The target is the ATP synthase F1 complex delta/epsilon subunit N-terminal domain-containing protein from Candidatus Levybacteria.

Target sequence: MNPDLNNQPLILLKIQTKEGVTFDDKVKAFTSFNEKGIFDVLPQHENFISVIKDKIIIHKASGEDQEIKIDNGVLKVYENEAHVFLGLTEPGKF

Starting antibody Fv, numbered sequentially along each chain: VH: EVQLLESGGGLVQPGGSLRLSCAASGFTFEYSVMSWVRQAPGKGLEWVSTIMYDGEEKYDAESVKGRFTISRDNSKNTLYLQMNSLRAEDTAVYYCAKVWGWGGPFGDSSFFDPWGQGTLVTVSS VL: QSALTQPRSVSGSPGQSVTISCTGTRSDVGDDYYVSWYQQHPGKAPKVIIYDDSNRPSGVPDRFSGSKSGNTASLTISGLQAEDEADYYCSALADNEILFGGGTKVTVL

Predicted starting complex, target first:
Amino acid sequence: MNPDLNNQPLILLKIQTKEGVTFDDKVKAFTSFNEKGIFDVLPQHENFISVIKDKIIIHKASGEDQEIKIDNGVLKVYENEAHVFLGLTEPGKF
Amino acid sequence: EVQLLESGGGLVQPGGSLRLSCAASGFTFEYSVMSWVRQAPGKGLEWVSTIMYDGEEKYDAESVKGRFTISRDNSKNTLYLQMNSLRAEDTAVYYCAKVWGWGGPFGDSSFFDPWGQGTLVTVSS
Amino acid sequence: QSALTQPRSVSGSPGQSVTISCTGTRSDVGDDYYVSWYQQHPGKAPKVIIYDDSNRPSGVPDRFSGSKSGNTASLTISGLQAEDEADYYCSALADNEILFGGGTKVTVL
């Protein structure tokens, strides 16, 4: 038996608002939107920062998707952790 | 479980038309990028067409441009390929596939996961 | 000619390693592109085994590894097993066009 066949790569996703953290879990991937259009963030994604809008579609490790409607926010991807800040004009904890 | 199930293949004469369907389940189809990829008997894989999540942008291989039209109905979780003016060289198994990465921040990354089982189109007199 | 060049076949004995090359021949493909690899058994649909040059999706054994140097990507199968006998395709996105290599048949002796 190959134990690595059941281990899936995951990325931490944390979603923060001014009221607090509303999502904090490891996920298979997530999908969002910026001015260039739709994009996916998968595990081991290169580091970047982007303004995001419209929705975040969370692709859970279970295989289920969760949709979160957003107005706009800032996404920071760094070392396999994705932090989303909603309702802010600047990221609060860089 | 994510599933993609193609249908609509069959035998058609040159110059004829067919419409392929791909029923999707187990993922958020309306926010996915989808493609058709074909494989002629005994040959390699050939990309056919890709459609963005909302159906507004479409990209076609040069060999099918003007003859094939990719489309989607997000309310039915279904991808389509309308094939017109069919030729013998269009004979192939046609796969639908979910695309990851197309149009992302880096723009140059794309892969297909999963693939359907395929549907055979035969264009012959 | 395909814009991605693969050998037509490679072979190895059980337990050996084989490597499949995928070389971009277009000048605009060889700059900053990512390669994915697909395994296809006879009569079956392709299955992704490597994406973004070196990442393995869930369920792919770690004996499959990918790398890229310059405009040449490589898929290595270590510890070759009978079930690895299949066709293997590389793929890349360039200028809103998906390119596939011509495919490589892996034979297990």

All structures and binding outcomes here are predictions from computed models, not measurements.

## Candidate 1

Is heavy T28D/F106I predicted to weaken or strengthen association with the target? Neither, so the starting design remains the parent.

In CDR-H1, Asp28 keeps threonine's backbone hydrogen bond to target Asp65 but loses the side-chain bond and puts a negative charge near target Asp65 and Glu67. In CDR-H3, Ile106 packs against target His45 and Glu46 as phenylalanine does, and also reaches Phe48. A loss and a gain may be cancelling.

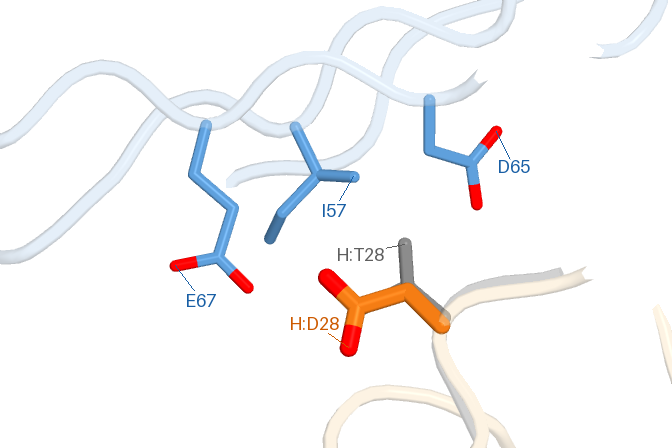
Heavy T28D near target Ile57, Asp65 and Glu67, with the old side chain gray, the new one orange and target residues blue. Throughout, dashed lines are the polar contacts of just the one model drawn; the discussion ignores those that don't recur across predictions.

## Candidate 2

Does heavy W100F with light S58T help or harm predicted binding? It harms it greatly, and both swaps are dropped.

Heavy Trp100 in CDR-H3 lies against target Asp40, Leu42 and His59, while the smaller phenylalanine no longer reaches Asp40. Light Thr58 in CDR-L2 keeps serine's contact with target Gln8 and adds a hydrogen bond. Losing the broad indole ring is the likelier cause, though neither swap is tested alone.

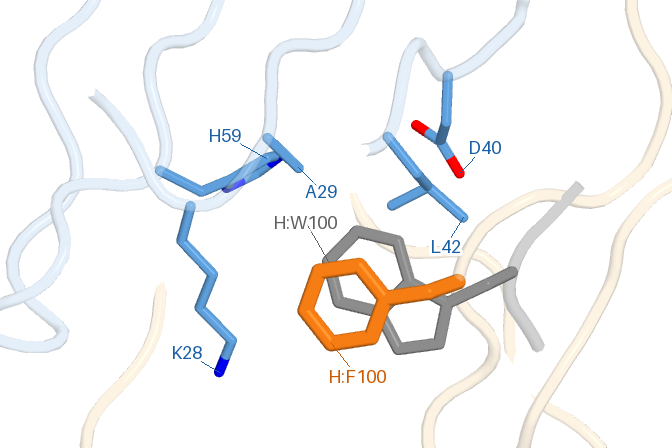
Heavy W100F with target Ala29, Asp40, Leu42 and His59.

## Candidate 3

Does heavy F106G leave predicted binding intact? Yes, and it improves it, making this the new parent.

Glycine gives up the ring's packing against target His45 and Glu46 and only grazes Glu46. Next door, however, the backbone of heavy Pro105 gains a hydrogen bond to His45. Glycine's flexibility probably lets the loop settle in a way that is worth more than the lost packing.

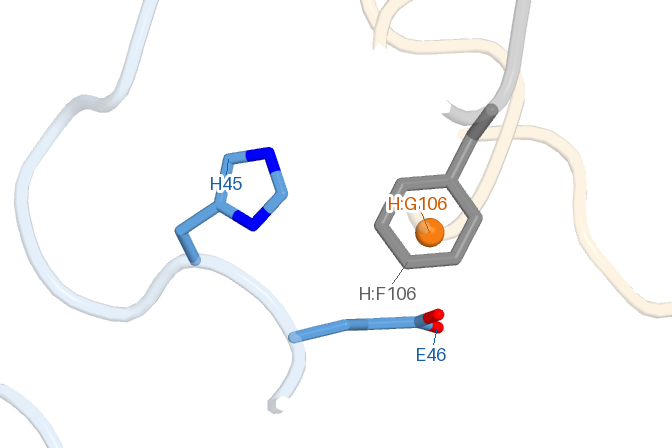
Heavy F106G beside target His45 and Glu46.

## Candidate 4

What is the predicted effect of heavy Y31L on binding? Strongly negative, so tyrosine stays.

Both side chains at this CDR-H1 position touch target Phe33, Lys55 and Ile57, so the contacts alone do not explain the drop. A flat aromatic ring may cover these strand residues better than a shorter, branched side chain.

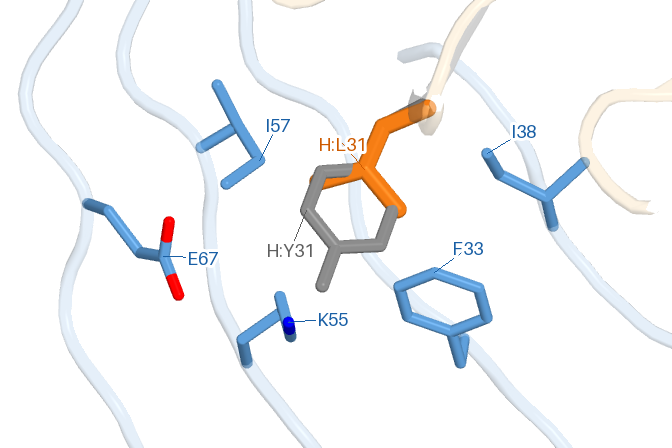
Heavy Y31L against target Phe33, Lys55 and Ile57.

## Candidate 5

Does heavy G106K with light P57K weaken or strengthen the modelled association? It weakens it, and the parent stands.

Heavy Lys106 only skims target Glu46, forming no salt bridge, and the bond from heavy Pro105 to target His45 disappears. In CDR-L2, light Lys57 loses proline's faint contact with target Pro9. Undoing glycine's benefit to the loop would fit the result, but the light swap may contribute.

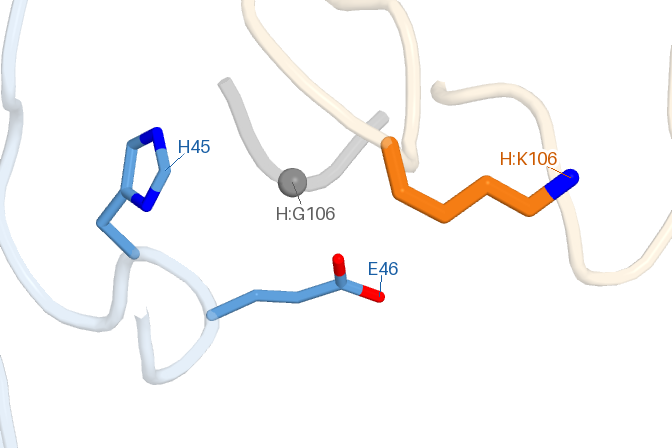
Heavy G106K beside target His45 and Glu46.

## Candidate 6

Is heavy F27K with light N55W expected to help or harm binding? To harm it badly, so neither swap is kept.

Light Asn55 in CDR-L2 hydrogen-bonds to the backbone of target Pro43 and rests against Gln44. Tryptophan keeps only the packing. In CDR-H1, heavy Lys27 loses phenylalanine's marginal contact with target Asp65, while neighboring Thr28 gains packing on Asp65 but loses its backbone bond to it. Either lost bond could matter.

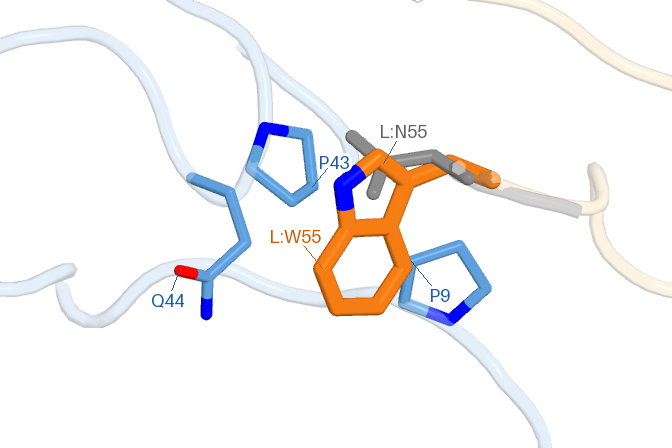
Light N55W near target Pro43 and Gln44.

## Candidate 7

Does predicted binding survive heavy Y31F with light R56G? Yes, essentially untouched, and the parent is retained.

Heavy Phe31 covers target Phe33, Lys55 and Ile57 just as tyrosine does. Light position 56 in CDR-L2 stays peripheral, although with glycine there the backbones of light Pro57, Gly59 and Val60 bond to target Asn6. Set beside the leucine result, this suggests that heavy position 31 needs the ring more than the hydroxyl, unless those new bonds mask a loss.

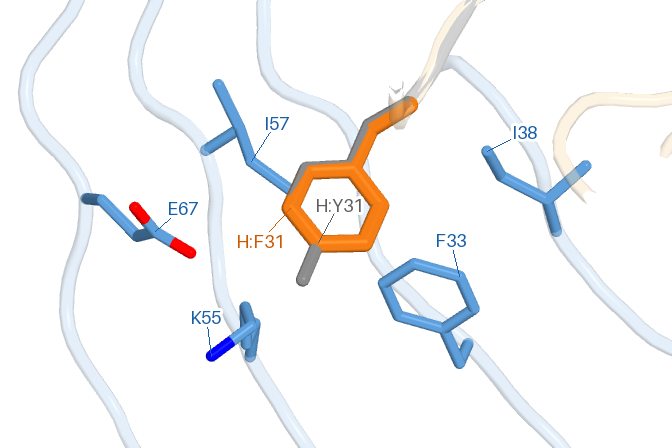
Heavy Y31F against target Phe33, Lys55 and Ile57.

## Candidate 8

What does light S58L do to predicted binding? Improves it. This candidate becomes the parent.

Serine sits against target Gln8, whereas leucine lightly brushes target Pro9, Leu10 and Ala61. Heavy Trp100 also gains packing against target Ala29. Leucine plausibly suits these nonpolar neighbors, but its contacts are faint, so the benefit may come partly through Trp100.

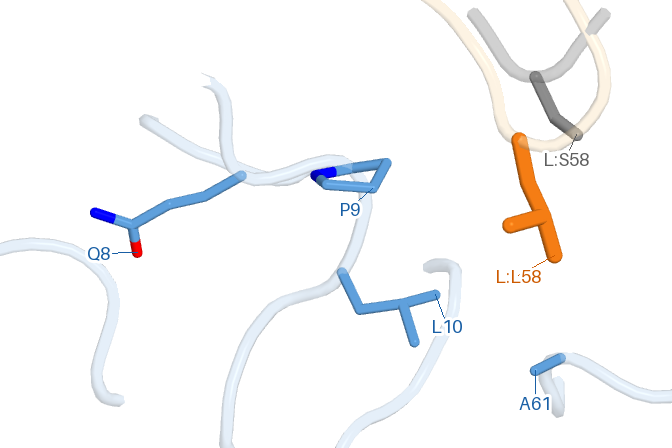
Light S58L among target Gln8, Pro9, Leu10 and Ala61.

## Candidate 9

Is heavy G101L/F111V predicted to weaken or strengthen the association? To strengthen it, and both CDR-H3 swaps pass into the new parent.

Leu101 keeps glycine's backbone bond to target Asp40 and adds a backbone-to-backbone bond with it. Val111 still contacts target Leu42. The pose shifts: heavy Trp102 now packs against target Phe39 and His45 and bonds to Glu46, while heavy Pro105 leaves target Phe39 and Phe48, and light Asn55 loses its bond to target Pro43. The gain probably lies in this reseating, which cannot be credited to either swap alone.

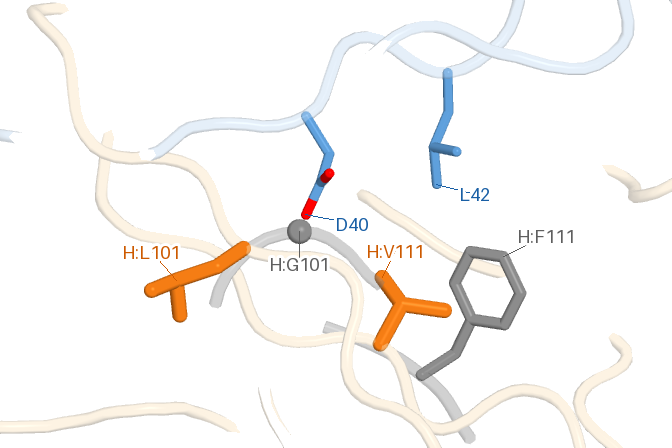
Heavy G101L/F111V with target Asp40 and Leu42.

## Candidate 10

Put plainly, does heavy L101K help or harm predicted binding? It harms it severely, so leucine stays.

Leucine's backbone bonds to target Asp40, but the lysine variant yields no reliable pose, so its contacts cannot be read. A positive charge might seem a match for Asp40, yet the parent's bonds use the main chain, and a charged side chain may be hard to accommodate here.

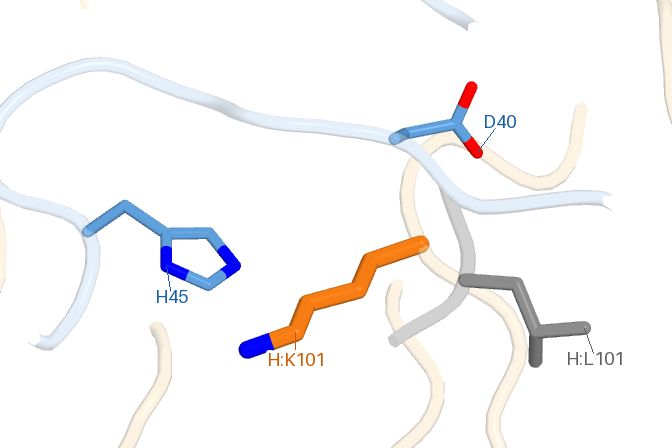
Heavy L101K laid onto the parent's pose, with target Asp40 and His45.

## Candidate 11

Does light Y51W leave modelled binding intact? No, it impairs it, and the swap is discarded.

In the parent, this framework tyrosine packs against target Leu42 and hydrogen-bonds to the backbone of Pro43. Tryptophan touches both residues but makes no such bond. Extra ring surface apparently does not replace a well-placed hydroxyl.

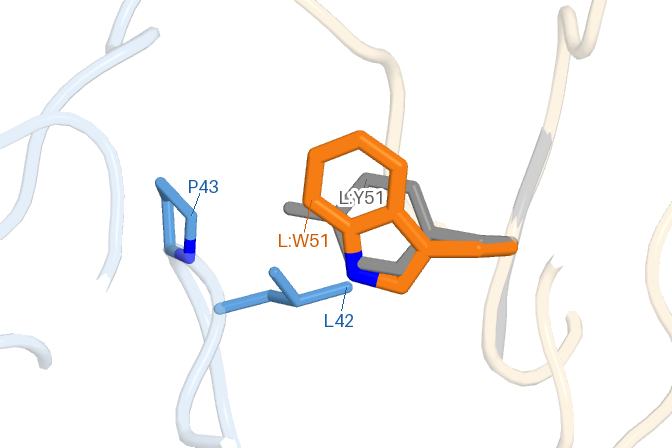
Light Y51W beside target Leu42 and Pro43.

## Candidate 12

What effect is heavy L101Q/G107M expected to have on binding? A negative one, so the parent is unchanged.

Gln101 preserves the backbone bonds to target Asp40, and Met107, like glycine, hardly meets target Glu46. However, heavy Trp102 and the backbone of heavy Gly106 both lose their bonds to Glu46, while heavy Tyr31 gains one to target Lys55. A polar side chain at 101 or lost flexibility at 107 could be unsettling CDR-H3.

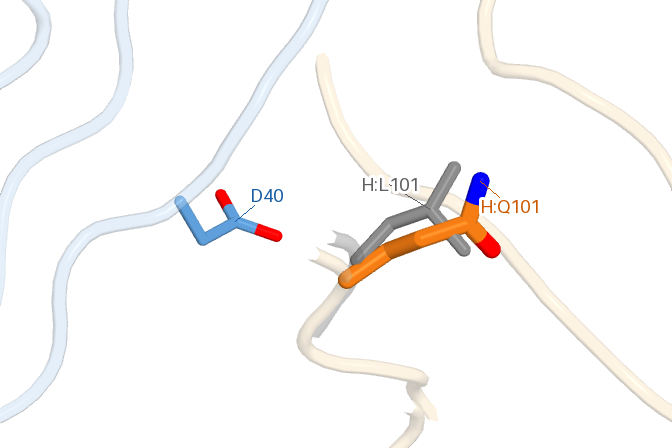
Heavy L101Q beside target Asp40.

## Candidate 13

Does heavy Y53K weaken or strengthen the predicted association? It weakens it, and tyrosine is retained.

In CDR-H2, both residues lie against target Phe33 and Ile38, and with lysine heavy Tyr31 gains a bond to target Lys55. No lost contact explains the result. A flexible, charged chain is presumably a poorer partner than a ring for this hydrophobic patch.

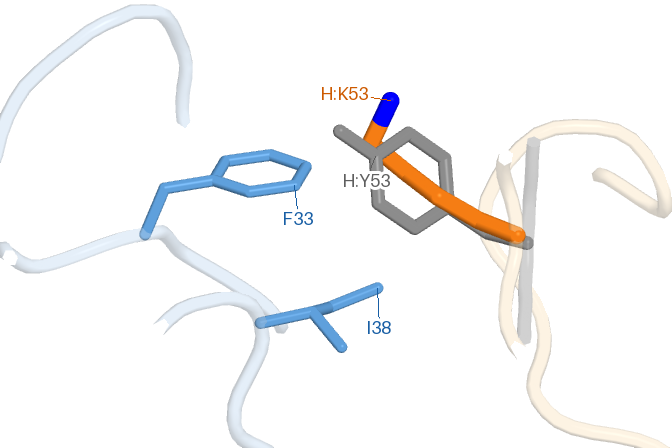
Heavy Y53K against target Phe33 and Ile38.

## Candidate 14

Does heavy Y53V/G103A help or harm binding in the model? It harms it, so neither swap goes forward.

Val53 holds on to target Ile38 but falls short of Phe33. In CDR-H3, Ala103 stays at the fringe of target Lys36, as glycine does, and heavy Tyr31 again bonds to target Lys55. Together with the lysine result, this suggests that position 53 needs both reach and a nonpolar face, although alanine may share the blame.

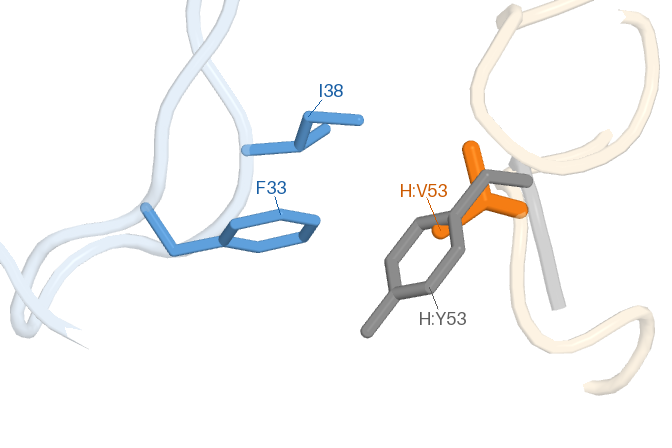
Heavy Y53V near target Phe33 and Ile38.

## Candidate 15

Is binding predicted to stay intact with heavy W102Y? No, it is impaired, and tryptophan stays.

Heavy Trp102 spans target Phe39, His45, Glu46 and Phe48 and hydrogen-bonds to Glu46. Tyrosine keeps only the packing against His45. The site seems to call for indole's larger surface and the particular placement of its NH.

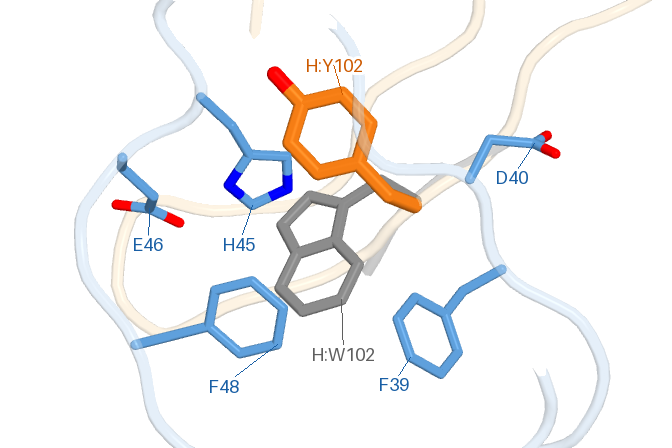
Heavy W102Y among target Phe39, His45, Glu46 and Phe48.

## Candidate 16

What is the computed effect of light Y51R on binding? Strongly negative, and the parent stands.

Arginine reproduces tyrosine's packing against target Leu42 and its bond to the Pro43 backbone. Light Asn55 loses contact with target Gln44, while heavy Tyr31 gains the bond to target Lys55. These changes hardly account for so large a drop. Placing a charge against Leu42 may be costly, which would mean that the hydrogen bond alone is insufficient.

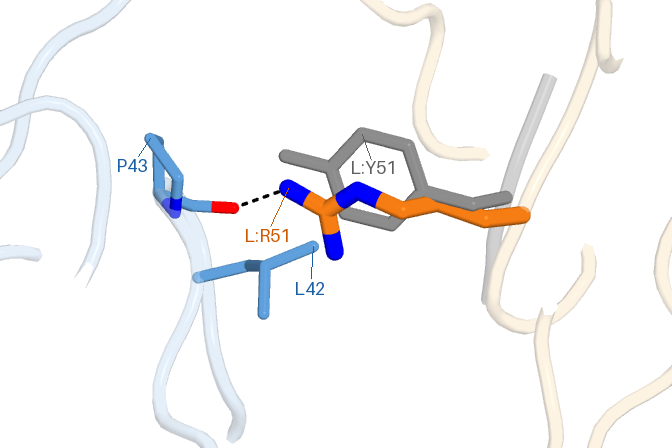
Light Y51R beside target Leu42 and Pro43.

## Candidate 17

Is heavy L101I predicted to weaken or strengthen the association? Neither, so leucine is kept.

Isoleucine maintains the backbone bonds to target Asp40 and adds packing against Ile38. Meanwhile, heavy Gly106 loses its bond to target Glu46, and heavy Asp108 comes near that like-charged residue. These changes may offset each other, and either aliphatic side chain appears acceptable.

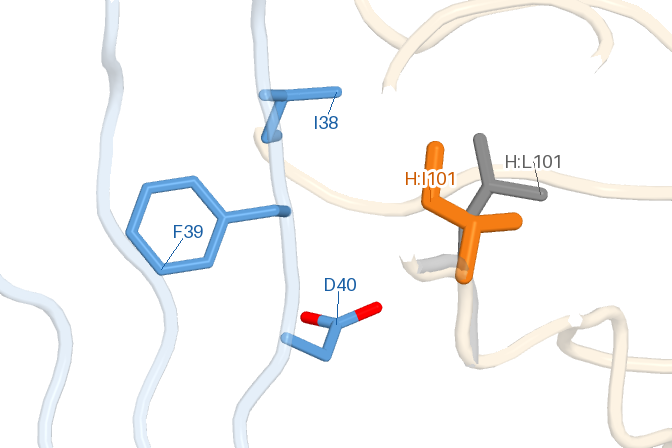
Heavy L101I near target Ile38, Phe39 and Asp40.

## The resulting design

The best design overall is candidate 9, carrying heavy G101L/F106G/F111V and light S58L. Its predicted binding is far better than the starting design's, and its interface is modelled with confidence.

Final sequence: VH: EVQLLESGGGLVQPGGSLRLSCAASGFTFEYSVMSWVRQAPGKGLEWVSTIMYDGEEKYDAESVKGRFTISRDNSKNTLYLQMNSLRAEDTAVYYCAKVWLWGGPGGDSSVFDPWGQGTLVTVSS VL: QSALTQPRSVSGSPGQSVTISCTGTRSDVGDDYYVSWYQQHPGKAPKVIIYDDSNRPLGVPDRFSGSKSGNTASLTISGLQAEDEADYYCSALADNEILFGGGTKVTVL

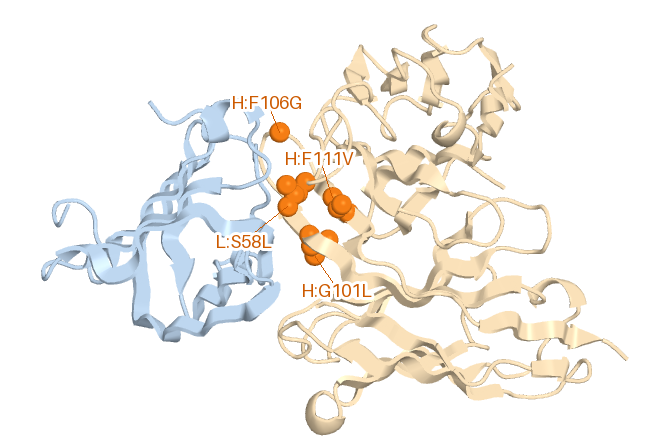
The final complex, with the target pale blue, the binder pale orange and side chains that differ from the start as orange spheres.

## What the predictions favor

The predictions favor a CDR-H3 that grips the target from Phe39 to Phe48. Heavy Trp102 covers target Phe39, His45 and Phe48 and bonds to Glu46, while heavy Trp100 lies across target Ala29, Asp40, Leu42 and His59. Between them, heavy 101 bonds through its backbone to target Asp40 and does best as leucine or isoleucine. Glycine is preferred at heavy 106, and valine suffices at heavy 111 alongside Leu101.

Aromatic rings at heavy 31 and 53 suit the patch around target Phe33, and heavy Thr28 bonds to target Asp65. On the light chain, Tyr51 offers an uncharged ring to target Leu42 and a hydroxyl to Pro43, Asn55 bonds to the backbone of target Gln44, and leucine at 58 rests against target Pro9.

The models argue against shrinking either tryptophan, most clearly at heavy 102, and against trading the rings at heavy 31 and 53 for aliphatic side chains. They also disfavor tryptophan at light 51 and positive charge at heavy 53, heavy 101 or light 51, even where the original contacts appear to survive.